# Fitting a helical minibinder to a nickel-responsive regulator

A helix lying across β-strands poses a packing problem: its side chains must cover exposed nonpolar groups without crowding them, while polar groups that lose water need new partners. Here the strands belonged to a putative nickel-responsive regulator from Archaea, and the helices to a 68-residue minibinder. All structures and changes in binding described here were computed, and none was measured.

Target sequence: MLYCCQKRKLLVTVLNDTERFSVSINRSLLKRFDEAIRERKYKNRSKAIRDLIREFLIEREWEKAEGEVMGALTLLYDHETGNIIQRLLTIQHERFRNIISTMHIHLDEHNCMEVIAIKGLPHEVKEIAYSLISCRGVKHGKLVMTSLGKEIT

Starting binder: GLSEEERRRLEFQLRVIEVMMRAVADRFSAVSRRMGGSPRGRRILRKLFEALNQLLEMAREVLRRLAQ

Co-folded model of the target and the binder:
């Protein structure tokens, strides 16, 4: 019985701790990956890999979703660029049933961030996000997909 | 207390707040990696932190109402 308690304690520790693993990977593919993560200023491979794993698992949840999901789109733009604000508002008004909430953040003189909560079927959320990201004047956009209630560490 | 409809609406509001917080936090992390040591980076991080605090205060109010 004491050994059973020790084994349960170890199993809990493994579930709450990090594990190390290794992979065999083509040298040129790894070189390209290392260059890409360096350009994105990742601290190290481990951080980049963990982020990729989280994104993969969330995308799988969305692929299996049978109902509406929710995501948040971040857009980065300069509010002084042409008619960008009017163009973004037009798209959001056309999709008002799917646009739940927006938050505007002035990051600095040339960088405004819009955070847009979007609800709908997975393909609808992605389509709306793409139409906004593709708007002329948007410097950067990223759809942050939420988990469907499952924990992802 | 709260009706079942009101409870569901408040719980939905919490999910909206959570997803927006995740998006702002993701941007915070990216700026911290790229610019965290510069004065411009620190100003941007302050703005993002203020946004997270606003979202947190919104979440606190929803939780207060759910606790009624």

Binder helix 1 initially ran from the target's Met70 and Ile100 past Val144 toward Met113, while helix 2 lay over Met103, Ile105 and Leu107. Each step made one mutation in the best design so far.

## The two helices over Met70 and Met103

The first step changed the binder's arginine 15 to tryptophan, which was predicted to weaken binding. Arg15 had only grazed the target's Met70, and the variant could not be placed with confidence, so contacts offered no explanation. The starting design was retained.

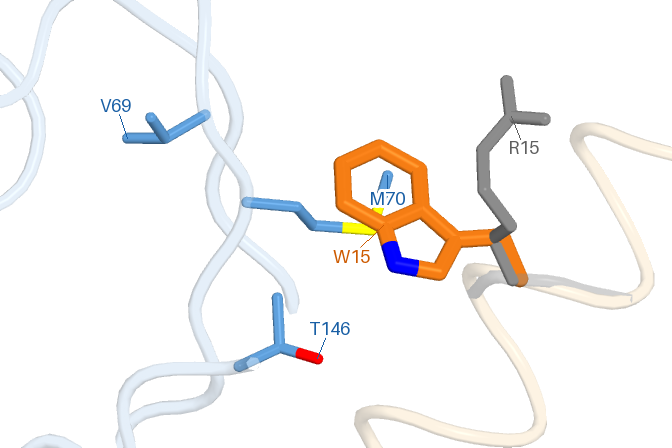
Arginine 15 to tryptophan, laid onto the earlier design's pose near target Val69, Met70 and Thr146, with the old side chain gray, the new one orange and target residues blue. In every panel, a dashed line is a polar contact in that particular model; the text counts only contacts that most of the models share.

Mutating leucine 55 to glycine, in helix 2, greatly improved predicted binding. Leu55 had rested on the target's Met103, whereas glycine made no lasting contact. Binder Ala51 also left Met103, but Met21 reached it, and binder Asp26 and Arg27 gained packing against target Lys142 and Leu76, respectively. Removing the leucine may have let helix 1 settle more closely. This became the best design so far, and subsequent steps carried Gly55.

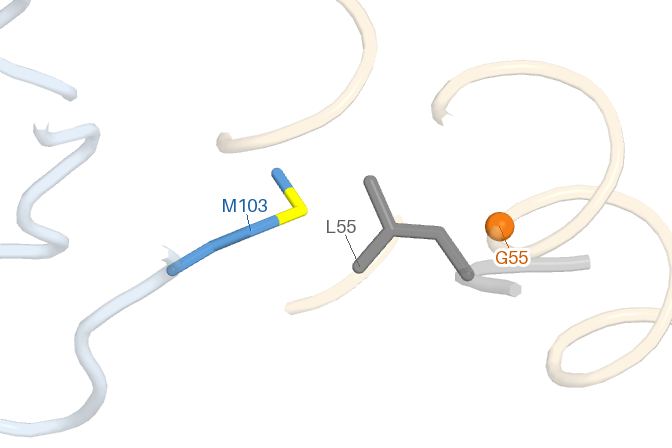
Leucine 55 to glycine, shown with target Met103.

## Helix 1 along the strands

With phenylalanine 12 changed to isoleucine, the binder ranked far lower. The ring had lain against the target's Met70, Ile100 and Lys119, but isoleucine held none of them steadily, and binder Arg15 lost its hydrogen bond to the backbone of target Ser147. Nonpolar character apparently could not replace the ring's reach and shape.

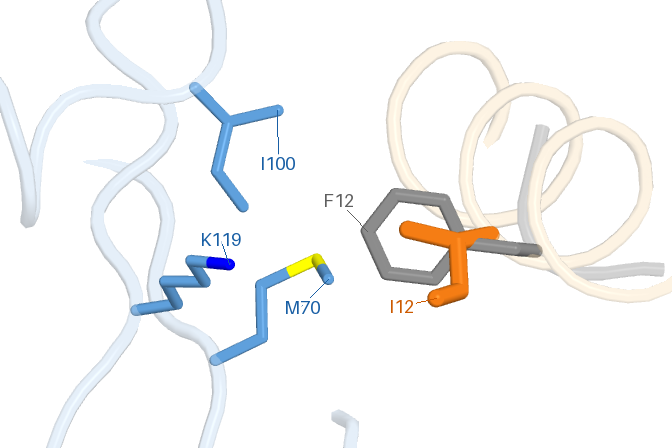
Phenylalanine 12 to isoleucine beside target Met70, Ile100 and Lys119.

Shortening valine 16 to alanine was predicted to impair binding. Alanine still touched the target's Met70 and Ile100, but binder Val19 lost target Gly71 and binder Met21 lost Met103. The smaller side chain probably filled the space less well and loosened nearby packing.

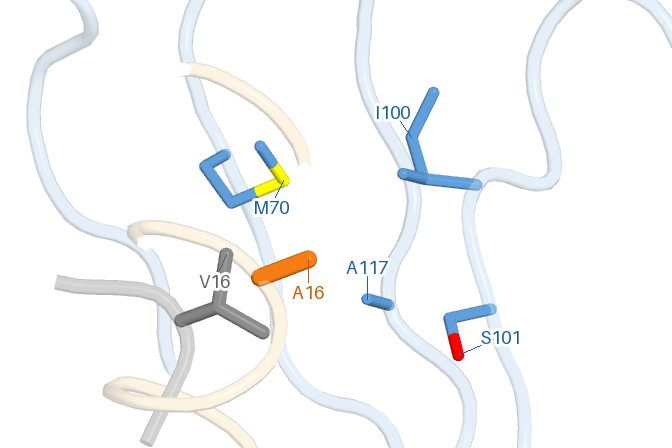
Valine 16 to alanine among target Met70, Ile100, Ser101 and Ala117.

Predicted binding was essentially unchanged by arginine 27 to valine, and the mutation was not kept. Valine preserved contact with the target's Met113 but not Leu76, while binder Asp26 lost its salt bridge to Lys142 and its packing on Val144. Neither the long arginine nor that ion pair seemed essential.

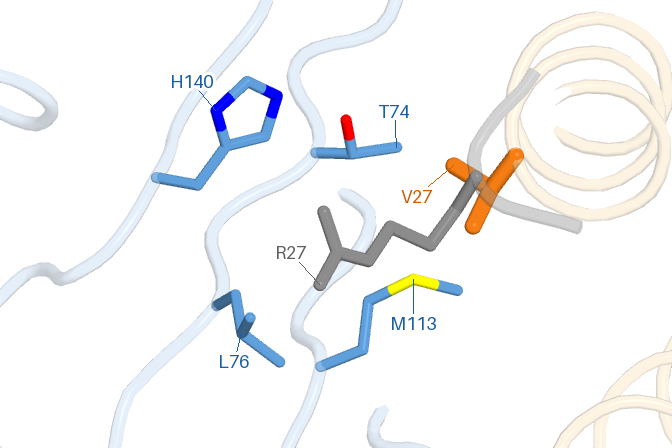
Arginine 27 to valine with target Thr74, Leu76, Met113 and His140.

Exchanging arginine 22 for lysine left the ranking about the same, so arginine stayed. It had only brushed the target's Val144 and Thr146, and lysine brushed Thr146 alone. A swap that conserved charge at such a lightly engaged position presumably disturbed little.

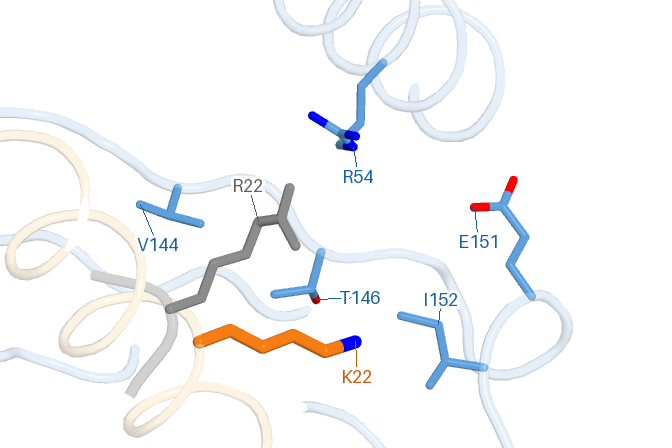
Arginine 22 to lysine near target Arg54, Val144, Thr146, Glu151 and Ile152.

Alanine 23 to isoleucine sharply reduced predicted binding. The alanine methyl had sat against the target's Val144, and the variant had no reliable pose. A branched side chain may have been too large where the helix passed close to the strands.

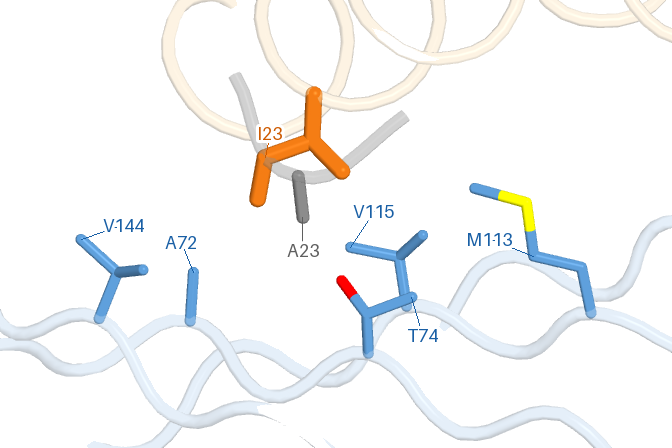
Alanine 23 to isoleucine amid target Ala72, Thr74, Met113, Val115 and Val144.

Changing arginine 15 to phenylalanine was predicted to weaken binding greatly. In the best design so far, Arg15 lay against the target's Met70 and hydrogen-bonded to Thr146 and the Ser147 backbone. Phenylalanine kept the Met70 contact but could form neither bond. Together with the tryptophan result, this suggested that a rigid aromatic group suited the loop's polar edge poorly.

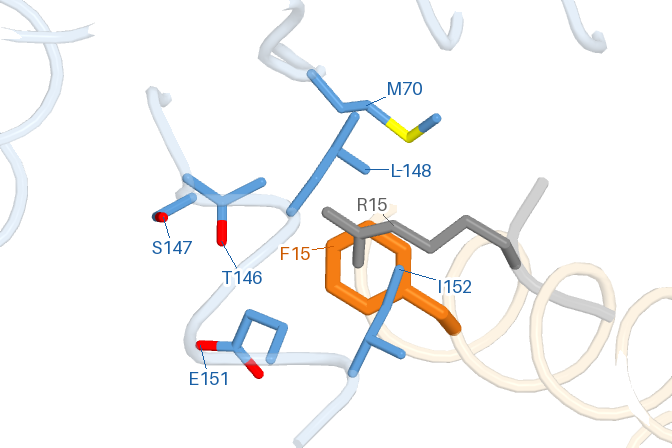
Arginine 15 to phenylalanine beside target Met70, Thr146, Ser147, Leu148, Glu151 and Ile152.

The mutation of phenylalanine 12 to histidine ranked much lower. Histidine merely skimmed the target's Met70 and Ile100 and no longer reached Lys119. Its smaller, more polar ring was probably a poor cover for this largely nonpolar patch.

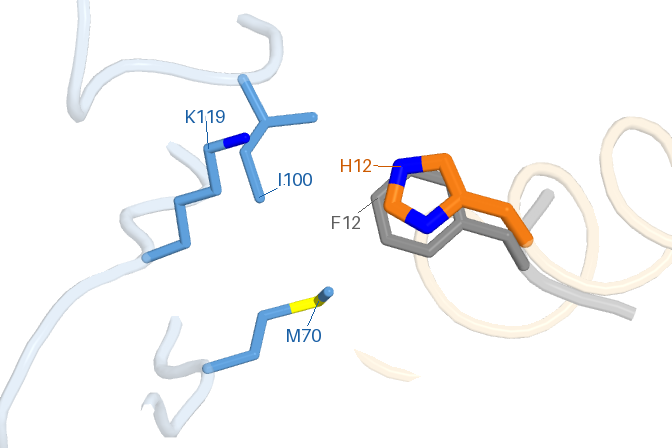
Phenylalanine 12 to histidine with target Met70, Ile100 and Lys119.

## Helix 2 beside Leu107

Predicted binding fell steeply on changing leucine 48 to histidine. Leucine had nestled against the target's Leu107 and Met113; histidine met Ile105 instead, and the binder shifted. Binder Arg27 gained a hydrogen bond to target His140 and packing on Thr74 and Lys142, but binder Val19, Met20 and Met21 lost Gly71, Ala117 and Met103, respectively. The new contacts apparently could not make up for the disrupted nonpolar fit.

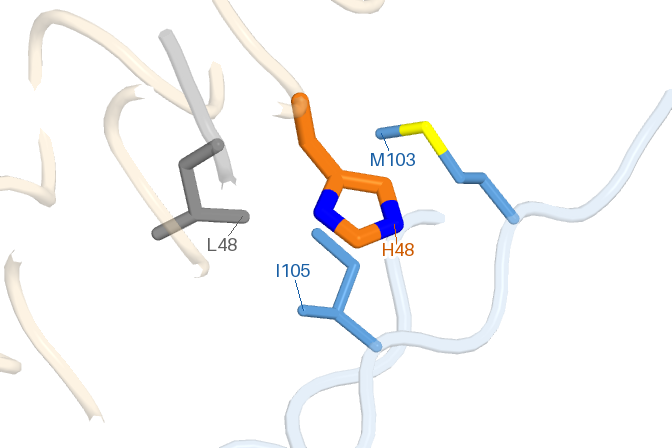
Leucine 48 to histidine near target Met103 and Ile105, with the old binder laid onto the new pose.

## The helix 1 face, from Ile100 to Met113

Phenylalanine 12 to tyrosine was predicted to impair binding, though less severely than isoleucine or histidine. Tyrosine stayed on the target's Met70 but gave up Ile100 and Lys119. The added hydroxyl may have displaced an otherwise suitable ring.

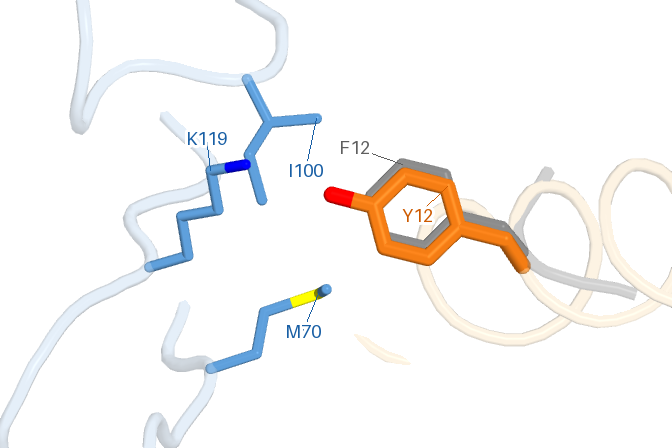
Phenylalanine 12 to tyrosine against target Met70, Ile100 and Lys119.

Replacing methionine 20 with isoleucine reduced predicted binding. Methionine had spread across the target's Ser101, Thr102, Met103, Val115 and Ala117, and isoleucine retained these except for Thr102. A flexible, unbranched chain likely followed this surface better than a shorter, branched one.

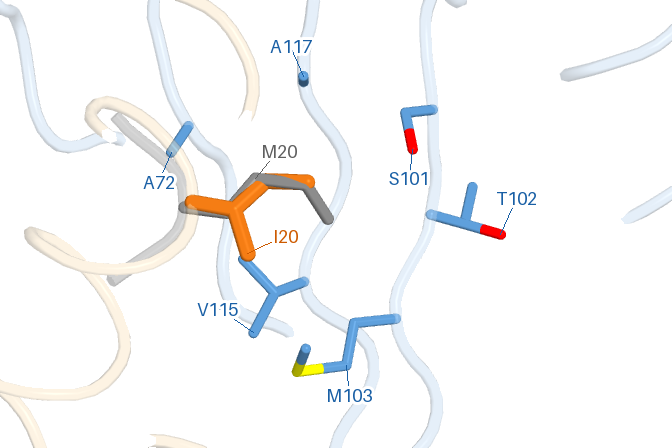
Methionine 20 to isoleucine over target Ala72, Ser101, Thr102, Met103, Val115 and Ala117.

Arginine 27 to threonine made no appreciable difference to predicted binding and was not adopted. Like valine, threonine kept the target's Met113 and lost Leu76, and the salt bridge from binder Asp26 to Lys142 again disappeared. A compact side chain here could apparently be either polar or nonpolar.

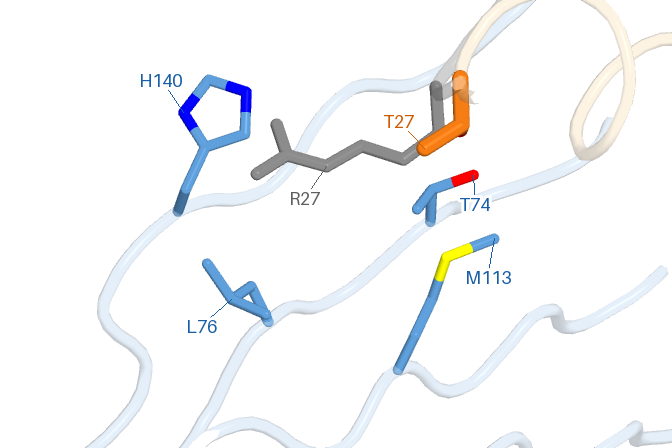
Arginine 27 to threonine near target Thr74, Leu76, Met113 and His140.

When the mutation was phenylalanine 12 to glycine, predicted binding was greatly reduced. Nothing remained of the ring that had covered the target's Met70, Ile100 and Lys119, and the binder's placement became uncertain. Unlike Leu55, this side chain seemed to be an anchor.

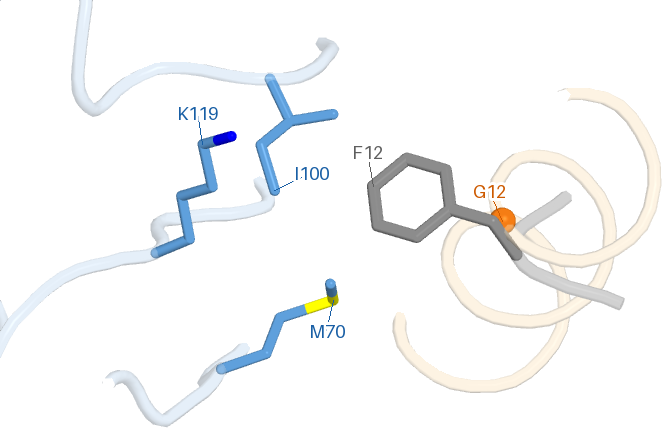
Phenylalanine 12 to glycine, shown with target Met70, Ile100 and Lys119.

The variant with arginine 15 changed to lysine ranked about level, and arginine was retained. Lysine lost the Met70 packing and the hydrogen bonds, only lightly touching the target's Thr146, Ser147 and Ile152. Those bonds therefore could not by themselves explain the phenylalanine result; flexibility or positive charge may have mattered more.

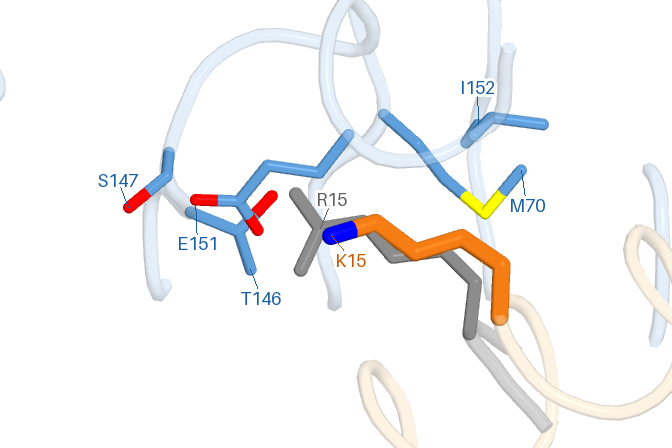
Arginine 15 to lysine beside target Met70, Thr146, Ser147, Glu151 and Ile152.

Alanine 23 to asparagine was predicted to impair binding severely. In place of alanine's contact with the target's Val144, there was no dependable pose to examine. Since a polar and a nonpolar replacement had both fared badly, lack of room was the simplest inference.

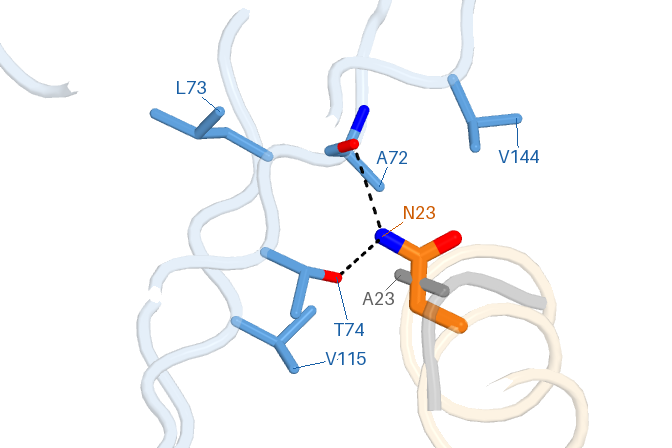
Alanine 23 to asparagine among target Ala72, Leu73, Thr74, Val115 and Val144.

Substituting phenylalanine 12 with arginine put the design far lower in the ranking. Its position on the target was unresolved, so no new contacts could be assigned. A charged group plausibly suited Met70 and Ile100 poorly, and might also have been repelled by the target's Lys119.

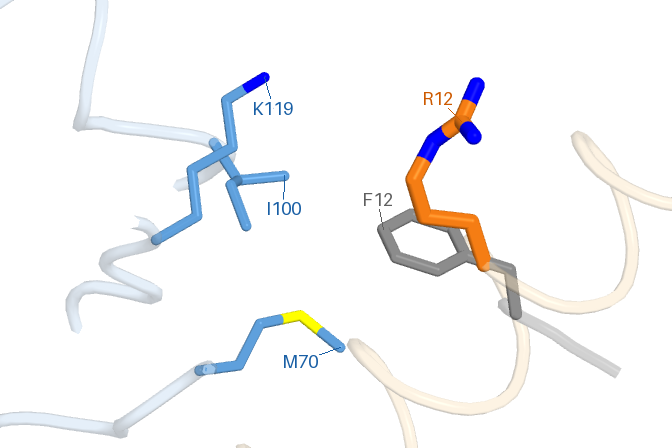
Phenylalanine 12 to arginine near target Met70, Ile100 and Lys119.

Changing aspartate 26 to leucine was predicted to strengthen binding. Aspartate had touched the target's Val144 and formed a salt bridge with Lys142; leucine lay against Val144 alone. An exposed ion pair often gains little over hydration of its separate charges, so nonpolar cover for the valine may have been worth more. Leu26 joined Gly55 in the best design so far.

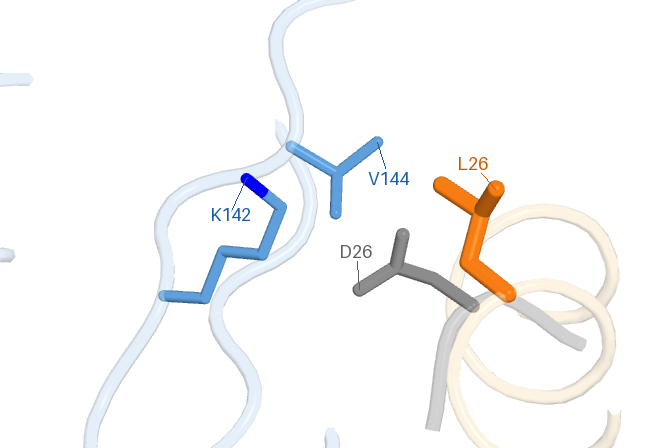
Aspartate 26 to leucine with target Lys142 and Val144.

On that background, arginine 27 to isoleucine reduced predicted binding and was set aside. Arginine had contacted the target's Met113, and isoleucine added Thr74, while binder Arg22 lost Val144. The contacts did not clearly explain the decline, since valine and threonine had been tolerated, albeit before Leu26 was present.

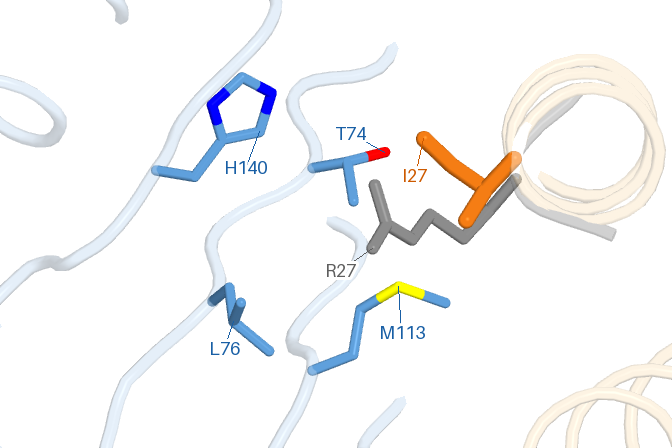
Arginine 27 to isoleucine beside target Thr74, Leu76, Met113 and His140.

## The whole interface

The best design overall combined leucine 55 to glycine with aspartate 26 to leucine. It ranked far higher than the start, and its interface was predicted with confidence.

Final binder: GLSEEERRRLEFQLRVIEVMMRAVALRFSAVSRRMGGSPRGRRILRKLFEALNQGLEMAREVLRRLAQ

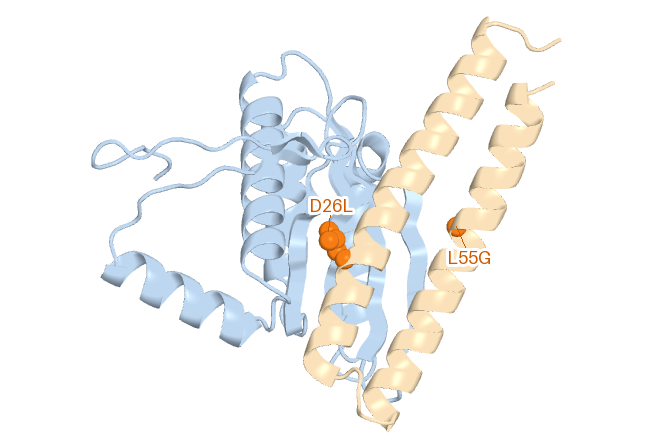
The final complex, with the target pale blue, the binder pale orange and the side chains that differ from the start as orange spheres.

The predictions favored a closely fitted, mostly nonpolar face. On helix 1, that meant phenylalanine at 12 and valine at 16 over the target's Met70 and Ile100, methionine at 20 across the strands around Met103 and Val115, and leucine at 26 on Val144. On helix 2, they favored leucine at 48 against Leu107 and Met113. Small residues mattered too: alanine at 23, and glycine rather than leucine at 55.

Around that core, the predictions accepted arginine or lysine at binder positions 15 and 22, and arginine, valine or threonine at 27, with the latter two tested only alongside Asp26. They disfavored aromatic rings at 15, larger side chains at 23, histidine at 48, isoleucine at 20 or 27, alanine at 16, and every replacement tried for Phe12.